A tyrosine, set beside a lysine in a surface loop, marks the site on our target, the 16S rRNA (guanine(966)-N(2))-methyltransferase RsmD from Bacteroidota. The binder is a 124-residue nanobody, and both chains are numbered sequentially, without an antibody scheme. Nothing here is measured: every structure and every effect on binding is a model's prediction.

Target sequence: MRIISGQYKGKKIPVPPHFRARPTTDFAREALFNILTNHFNFRGVKVLDLFSGTGSIGYEFASRGAVKIDMIEIDKGYTDFIKKTAERLGFEQINVYHHDVFKLIPRLKDKYDIIFADPPYDLGRIPEIPGLIFNNNLPEKYGWFILEHGKNYDFSGYTHFKELRKYGSVHFSVFVLTPRSPLSRERGGLRG

Starting nanobody: QVQLVESGGGLVQPGGSLRLSCAASGFIFRDSNTNWVRQPPGKGLEWVSGIYRFIIEPTYADSVEGRFTIIRDNDKKMVYLQMTSLKTEDTAVYYCAREDDDNPNPYEVRLDVEGQGTQVTVSS

Computed backbone of the complex, before any changes:
Amino acid sequence: MRIISGQYKGKKIPVPPHFRARPTTDFAREALFNILTNHFNFRGVKVLDLFSGTGSIGYEFASRGAVKIDMIEIDKGYTDFIKKTAERLGFEQINVYHHDVFKLIPRLKDKYDIIFADPPYDLGRIPEIPGLIFNNNLPEKYGWFILEHGKNYDFSGYTHFKELRKYGSVHFSVFVLTPRSPLSRERGGLRG
Amino acid sequence: QVQLVESGGGLVQPGGSLRLSCAASGFIFRDSNTNWVRQPPGKGLEWVSGIYRFIIEPTYADSVEGRFTIIRDNDKKMVYLQMTSLKTEDTAVYYCAREDDDNPNPYEVRLDVEGQGTQVTVSS
Repeated sequence: MRIISGQYKGKKIPVPPHFRARPTTDFAREALFNILTNHFNFRGVKVLDLFSGTGSIGYEFASRGAVKIDMIEIDKGYTDFIKKTAERLGFEQINVYHHDVFKLIPRLKDKYDIIFADPPYDLGRIPEIPGLIFNNNLPEKYGWFILEHGKNYDFSGYTHFKELRKYGSVHFSVFVLTPRSPLSRERGGLRG
Repeated sequence: QVQLVESGGGLVQPGGSLRLSCAASGFIFRDSNTNWVRQPPGKGLEWVSGIYRFIIEPTYADSVEGRFTIIRDNDKKMVYLQMTSLKTEDTAVYYCAREDDDNPNPYEVRLDVEGQGTQVTVSS
């Protein structure tokens, strides 16, 4: 795989040949970061990367200046690869958790500016993920949760749903914690 | 400690332009969400515009969108409000304010007004 942008732009990361091939992963990564670069300045952001695989999304955030990148992946071979790669590249902001996403999320105490999930498309629990994220208070107030999924899912009726972005067979549903209403006469306060 | 100093206000005719400045000190400026709020004569405070940590696009109240531009300079620790096509209803004291990071309610935005503000008067 190759880092697209940031401090390590163009850096090749060799992936062991026994890992599963993901030909669409490069396309999906480019599409994701196109969405994100139109909204975020990445320097200083805190990131949660769920179902991280070989870690390509996390490395991209690290290269673009994220200060904290927590990565959750259930496959030990992948988490070992991510740990080695982060050490080799000096990505001290990468923290890798060899865990089940559904079991670990309720134990996390941090909040994140960007939360990304790329579950296996055949995972039966994909519809549970947005509720898991928001019920555990993981997004920062202005943060985004982005869920990658196939065309057979429709999240538009969910409470925190913001928009759907389509890139061929790769779909991204974007979820936000709060509508952008930074001050309300009934709900906001001013001190002076 | 924390200090936000507004300046650049004045008397201007309808249709005119004015640029307000906010000088920040005493906190980590790049990590804060900064807003402009205003208080029209005899009225309460109303939100005008905001520029947020890590968010590229600023936000604006409907009444000023297309006429006002908020600008942040992290190196100088400055926030500006460029106002054009000014109307008499824009007459107010303008304050810059930062968002209260300690607010436990994730659906509520609380703004801290720290300075004395700067008067903008739009009159013929």

The first trial makes Tyr52Thr in the starting nanobody, after which the binder is predicted to hold the target far more loosely. Tyr52 rests against the target's Tyr142 and Arg180, whereas the threonine variant cannot be placed reliably. A short side chain probably cannot supply the ring's packing surface.

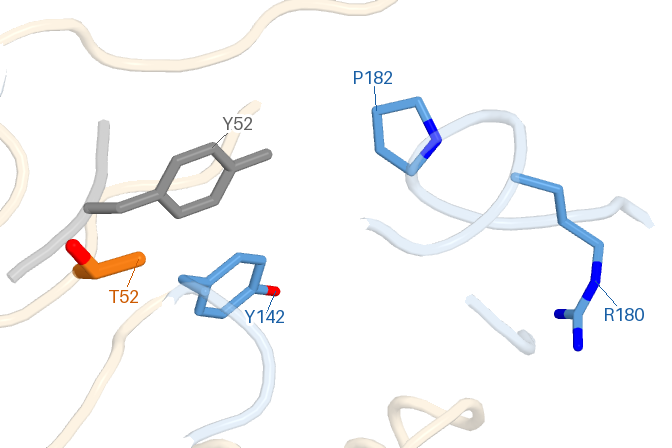
Tyr52Thr beside target Tyr142, Arg180 and Pro182, with the old side chain gray, the new one orange and target residues blue. The close-ups each come from a single predicted structure, whose polar contacts are dashed; the text counts only contacts that most of the models share.

With Glu99Gln applied to the starting design, predicted binding is greatly reduced. Glu99 forms a salt bridge with target Lys141 and both hydrogen-bonds to and leans on target Tyr142. Glutamine is similar in size but neutral, and the variant finds no dependable binding position, which suggests that the charge matters.

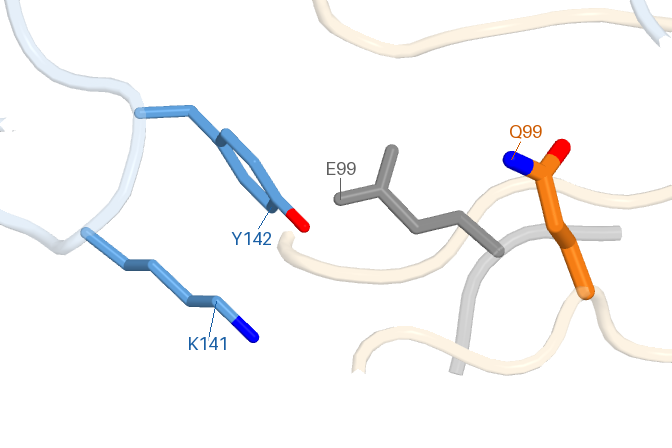
Glu99Gln with target Lys141 and Tyr142.

After Phe54Met and Glu108Gln together, the modelled interface is much less stable. Phe54 lies against target Gly44, Val45 and Asp113 and shares a backbone hydrogen bond with Asn41, while the binder's Glu108 has a backbone hydrogen bond to target Lys141. The variant's placement is uncertain, and neither substitution can be blamed alone.

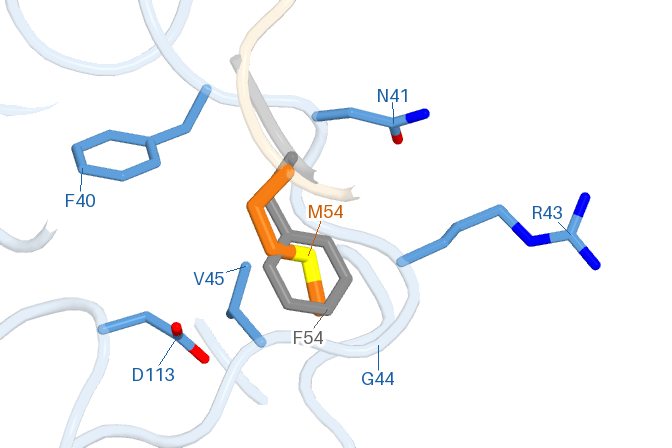
Phe54Met among target Asn41, Gly44, Val45 and Asp113.

If Glu99Tyr is made, binding is expected to be far poorer than the starting design's. No trustworthy complex emerges. Tyrosine can hydrogen-bond, but it is bulkier than glutamate and offers target Lys141 no opposite charge, a plausible reason for the loss.

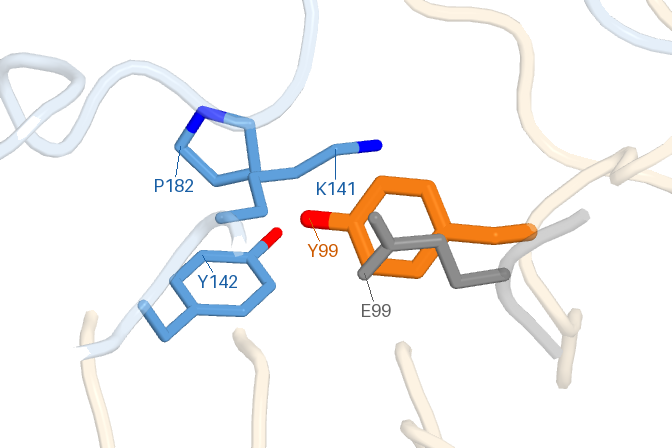
Glu99Tyr laid onto the earlier design's pose, with target Lys141, Tyr142 and Pro182.

Compared with the starting design, the binder carrying Thr59Ile and Asn103Asp shows a large loss of predicted affinity. Thr59 only grazes target Arg180, as Asn103 does target Lys141, and the variant has no reliable placement. Such faint contacts do not explain the result, and the two effects cannot be separated.

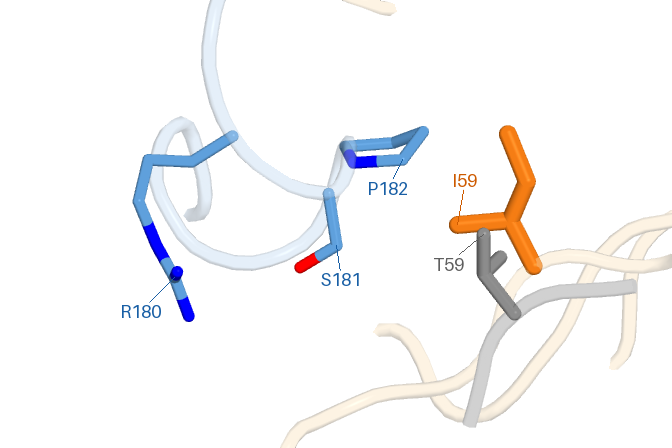
Thr59Ile near target Arg180, Ser181 and Pro182.

As far as predicted binding goes, Asn105Asp is beneficial. Asn105 merely brushes target Lys141, but aspartate forms a salt bridge with target Arg180. The side chain hardly changes shape, so the new charge pair probably accounts for the gain. This variant becomes the best design so far.

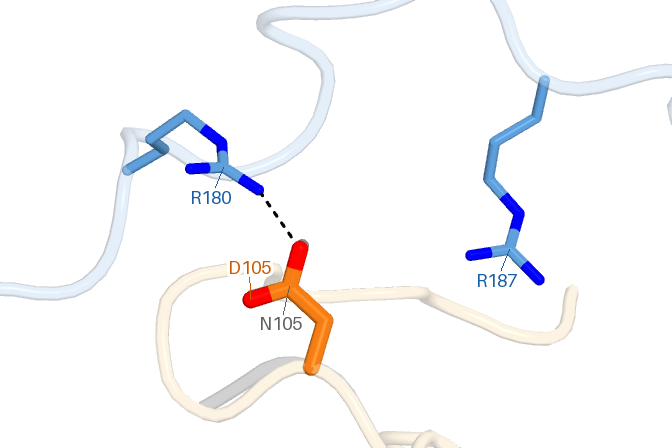
Asn105Asp with target Arg180 and Arg187.

After Phe29Leu and Asp112Leu, the binder is predicted to hold on more tightly than the best design so far does. Position 29 has no lasting target contact with either side chain. Asp112 has none either, while Leu112 lightly touches target Gly189 and Leu190. That is too little to explain the gain or credit either substitution, and both are carried forward.

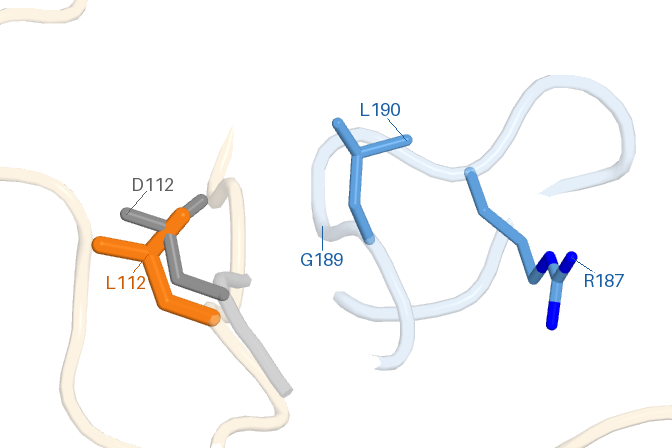
Asp112Leu near target Arg187, Gly189 and Leu190.

With Asn33Gln added, computed binding is sharply reduced. Asn33 scarcely reaches target Tyr142, and the longer glutamine presses against it. The extra length may disturb the binder's other contacts with that ring, although the contacts alone do not establish this. Asn33 stays.

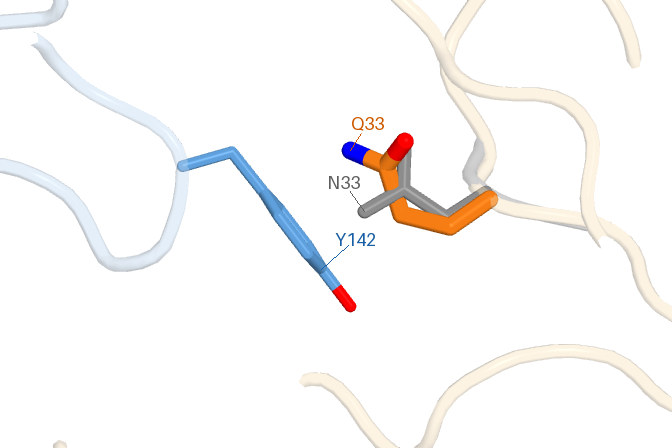
Asn33Gln beside target Tyr142.

The modelled interface after Glu99Gln, now tried on the best design so far, is much less stable. Glu99 still engages target Lys141 and Tyr142 in this background, and the glutamine variant again lacks a convincing placement. The substitutions gathered since the start apparently cannot make up for its charge.

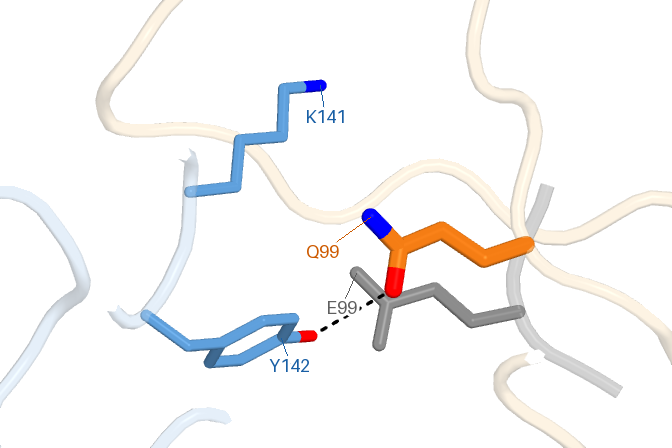
Glu99Gln next to target Lys141 and Tyr142.

If Tyr107Val is made, binding is expected to be better. Tyr107 lies against target His160 and Leu177 and hydrogen-bonds to the histidine. Valine gives up His160 but nestles against target Leu177, Thr178 and Arg180, keeping the backbone hydrogen bond with Arg180. Elsewhere, the binder's Val109 loses contact with target Pro179. A compact, branched side chain seems to fit this loop well enough to outweigh those losses, and Val107 is kept.

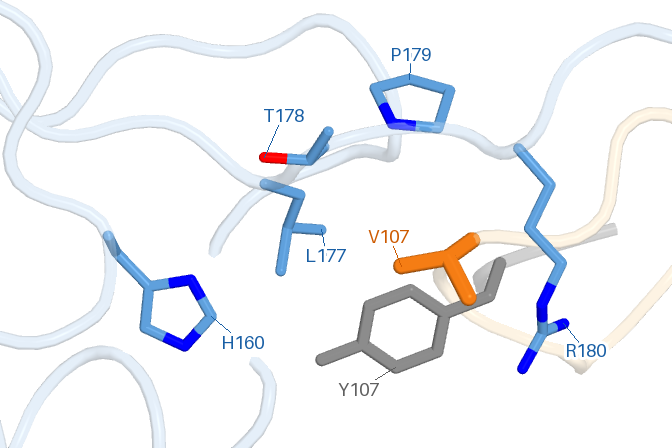
Tyr107Val with target His160, Leu177, Thr178, Pro179 and Arg180.

Against the best design so far, the binder carrying Glu99Trp shows a steep loss of computed affinity. Where glutamate pairs with target Lys141 and Tyr142, tryptophan yields no settled complex. Bulk may contribute, but the much smaller glutamine also fares badly, so the missing charge is the likelier common cause.

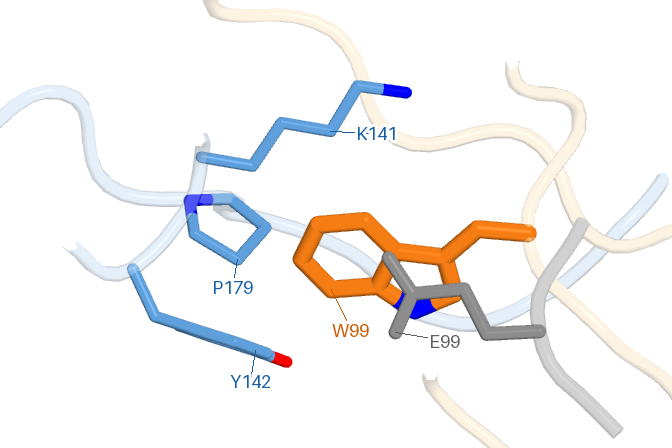
Glu99Trp with target Lys141, Tyr142 and Pro179.

For predicted binding, Phe54Leu is detrimental. Leucine keeps the backbone hydrogen bond with target Asn41 and the contacts with Val45 and Asp113, while trading target Gly44 for Phe40 and Tyr142. The binder's Arg53 even gains a salt bridge with target Asp113. Perhaps a flat ring covers the glycine in a way these gains cannot replace. Phe54 stays.

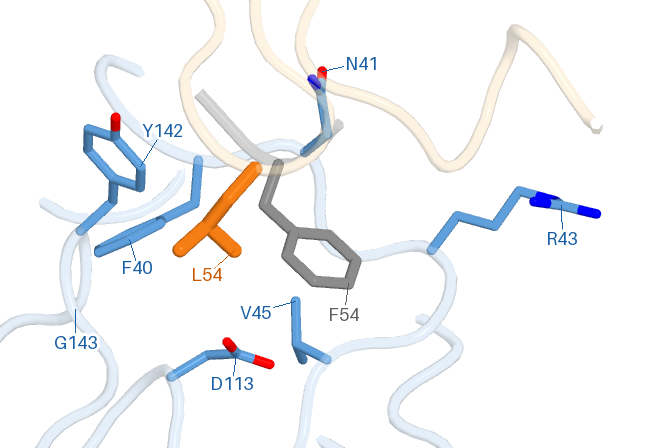
Phe54Leu among target Phe40, Asn41, Val45, Asp113 and Tyr142.

After Ile55Ser, the binder is expected to grip far more loosely than the best design so far. Ile55 sits against target His39 and Tyr142, while the serine variant cannot be positioned with any certainty. Small, polar serine presumably lacks the hydrophobic surface that suits these rings.

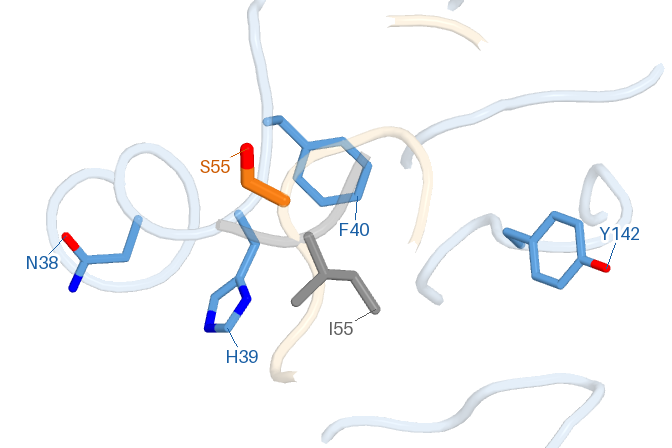
Ile55Ser with target Asn38, His39, Phe40 and Tyr142.

With Ile56Val and Glu99Met applied, modelled binding is greatly reduced. Ile56 touches target His39 and Phe40 and shares a backbone hydrogen bond with the histidine. Valine shortens that side chain, methionine removes the charge facing target Lys141, and no reliable complex results. The other substitutions at position 99 suggest that losing glutamate could suffice, leaving valine's own effect unknown.

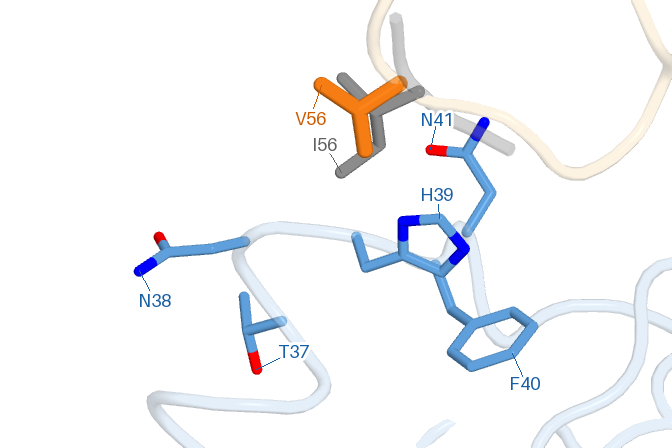
Ile56Val laid onto the earlier design's pose, with target His39, Phe40 and Asn41.

The interface after Pro106Trp is predicted to be far less stable. Pro106 only skims target Lys141 and Leu177. Tryptophan makes fuller contact with Leu177, but the binder shifts: its Asp105 loses the salt bridge to target Arg180, and its Val107 no longer rests on target Thr178 and Arg180. Added bulk, or the loss of proline's rigidity, may displace these neighbours.

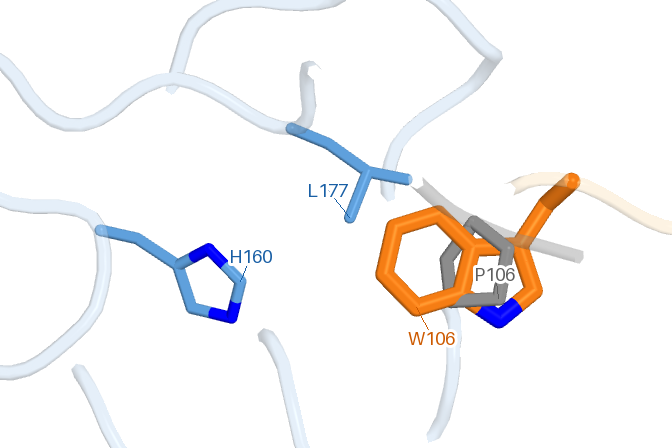
Pro106Trp near target His160 and Leu177.

If Tyr52Arg is made, binding is expected to be far poorer. In the best design so far, Tyr52 lies against target Tyr142, whereas the arginine variant has no clear placement. Since both a long side chain and a short one fare badly here, the aromatic ring is probably what counts.

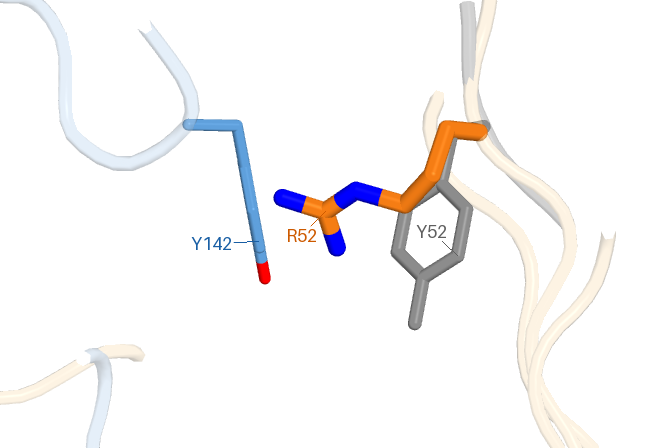
Tyr52Arg laid onto the earlier design's pose, with target Tyr142.

The best design overall carries Phe29Leu, Asn105Asp, Tyr107Val and Asp112Leu. It is predicted to bind far better than the start, and its interface is modelled with confidence.

Final nanobody: QVQLVESGGGLVQPGGSLRLSCAASGFILRDSNTNWVRQPPGKGLEWVSGIYRFIIEPTYADSVEGRFTIIRDNDKKMVYLQMTSLKTEDTAVYYCAREDDDNPDPVEVRLLVEGQGTQVTVSS

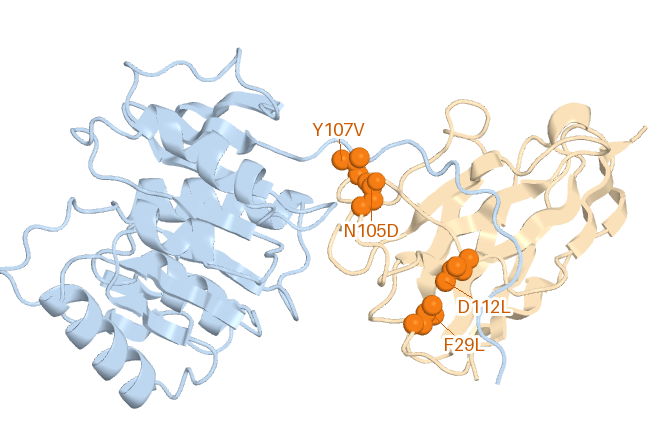
The whole final complex, with the target pale blue, the binder pale orange and side chains that differ from the start as orange spheres.

The predictions favor a binder built around the target's Lys141 and Tyr142, with glutamate at binder position 99 to engage both, an aromatic ring at 52 and a hydrophobic side chain at 55. The binder's Phe54, preferred over leucine, and Ile56 add packing and backbone hydrogen bonds along the target stretch from His39 to Val45. Near target Arg180, the predictions favor aspartate at binder position 105 and a compact valine at 107. The leucines at 29 and 112 are supported only as a pair.

They argue against removing the charge at binder position 99, giving up the ring at 52, making 55 small and polar, lengthening Asn33 or putting a bulky residue in place of Pro106. At those last two positions, closer contact with the target comes with much weaker predicted binding.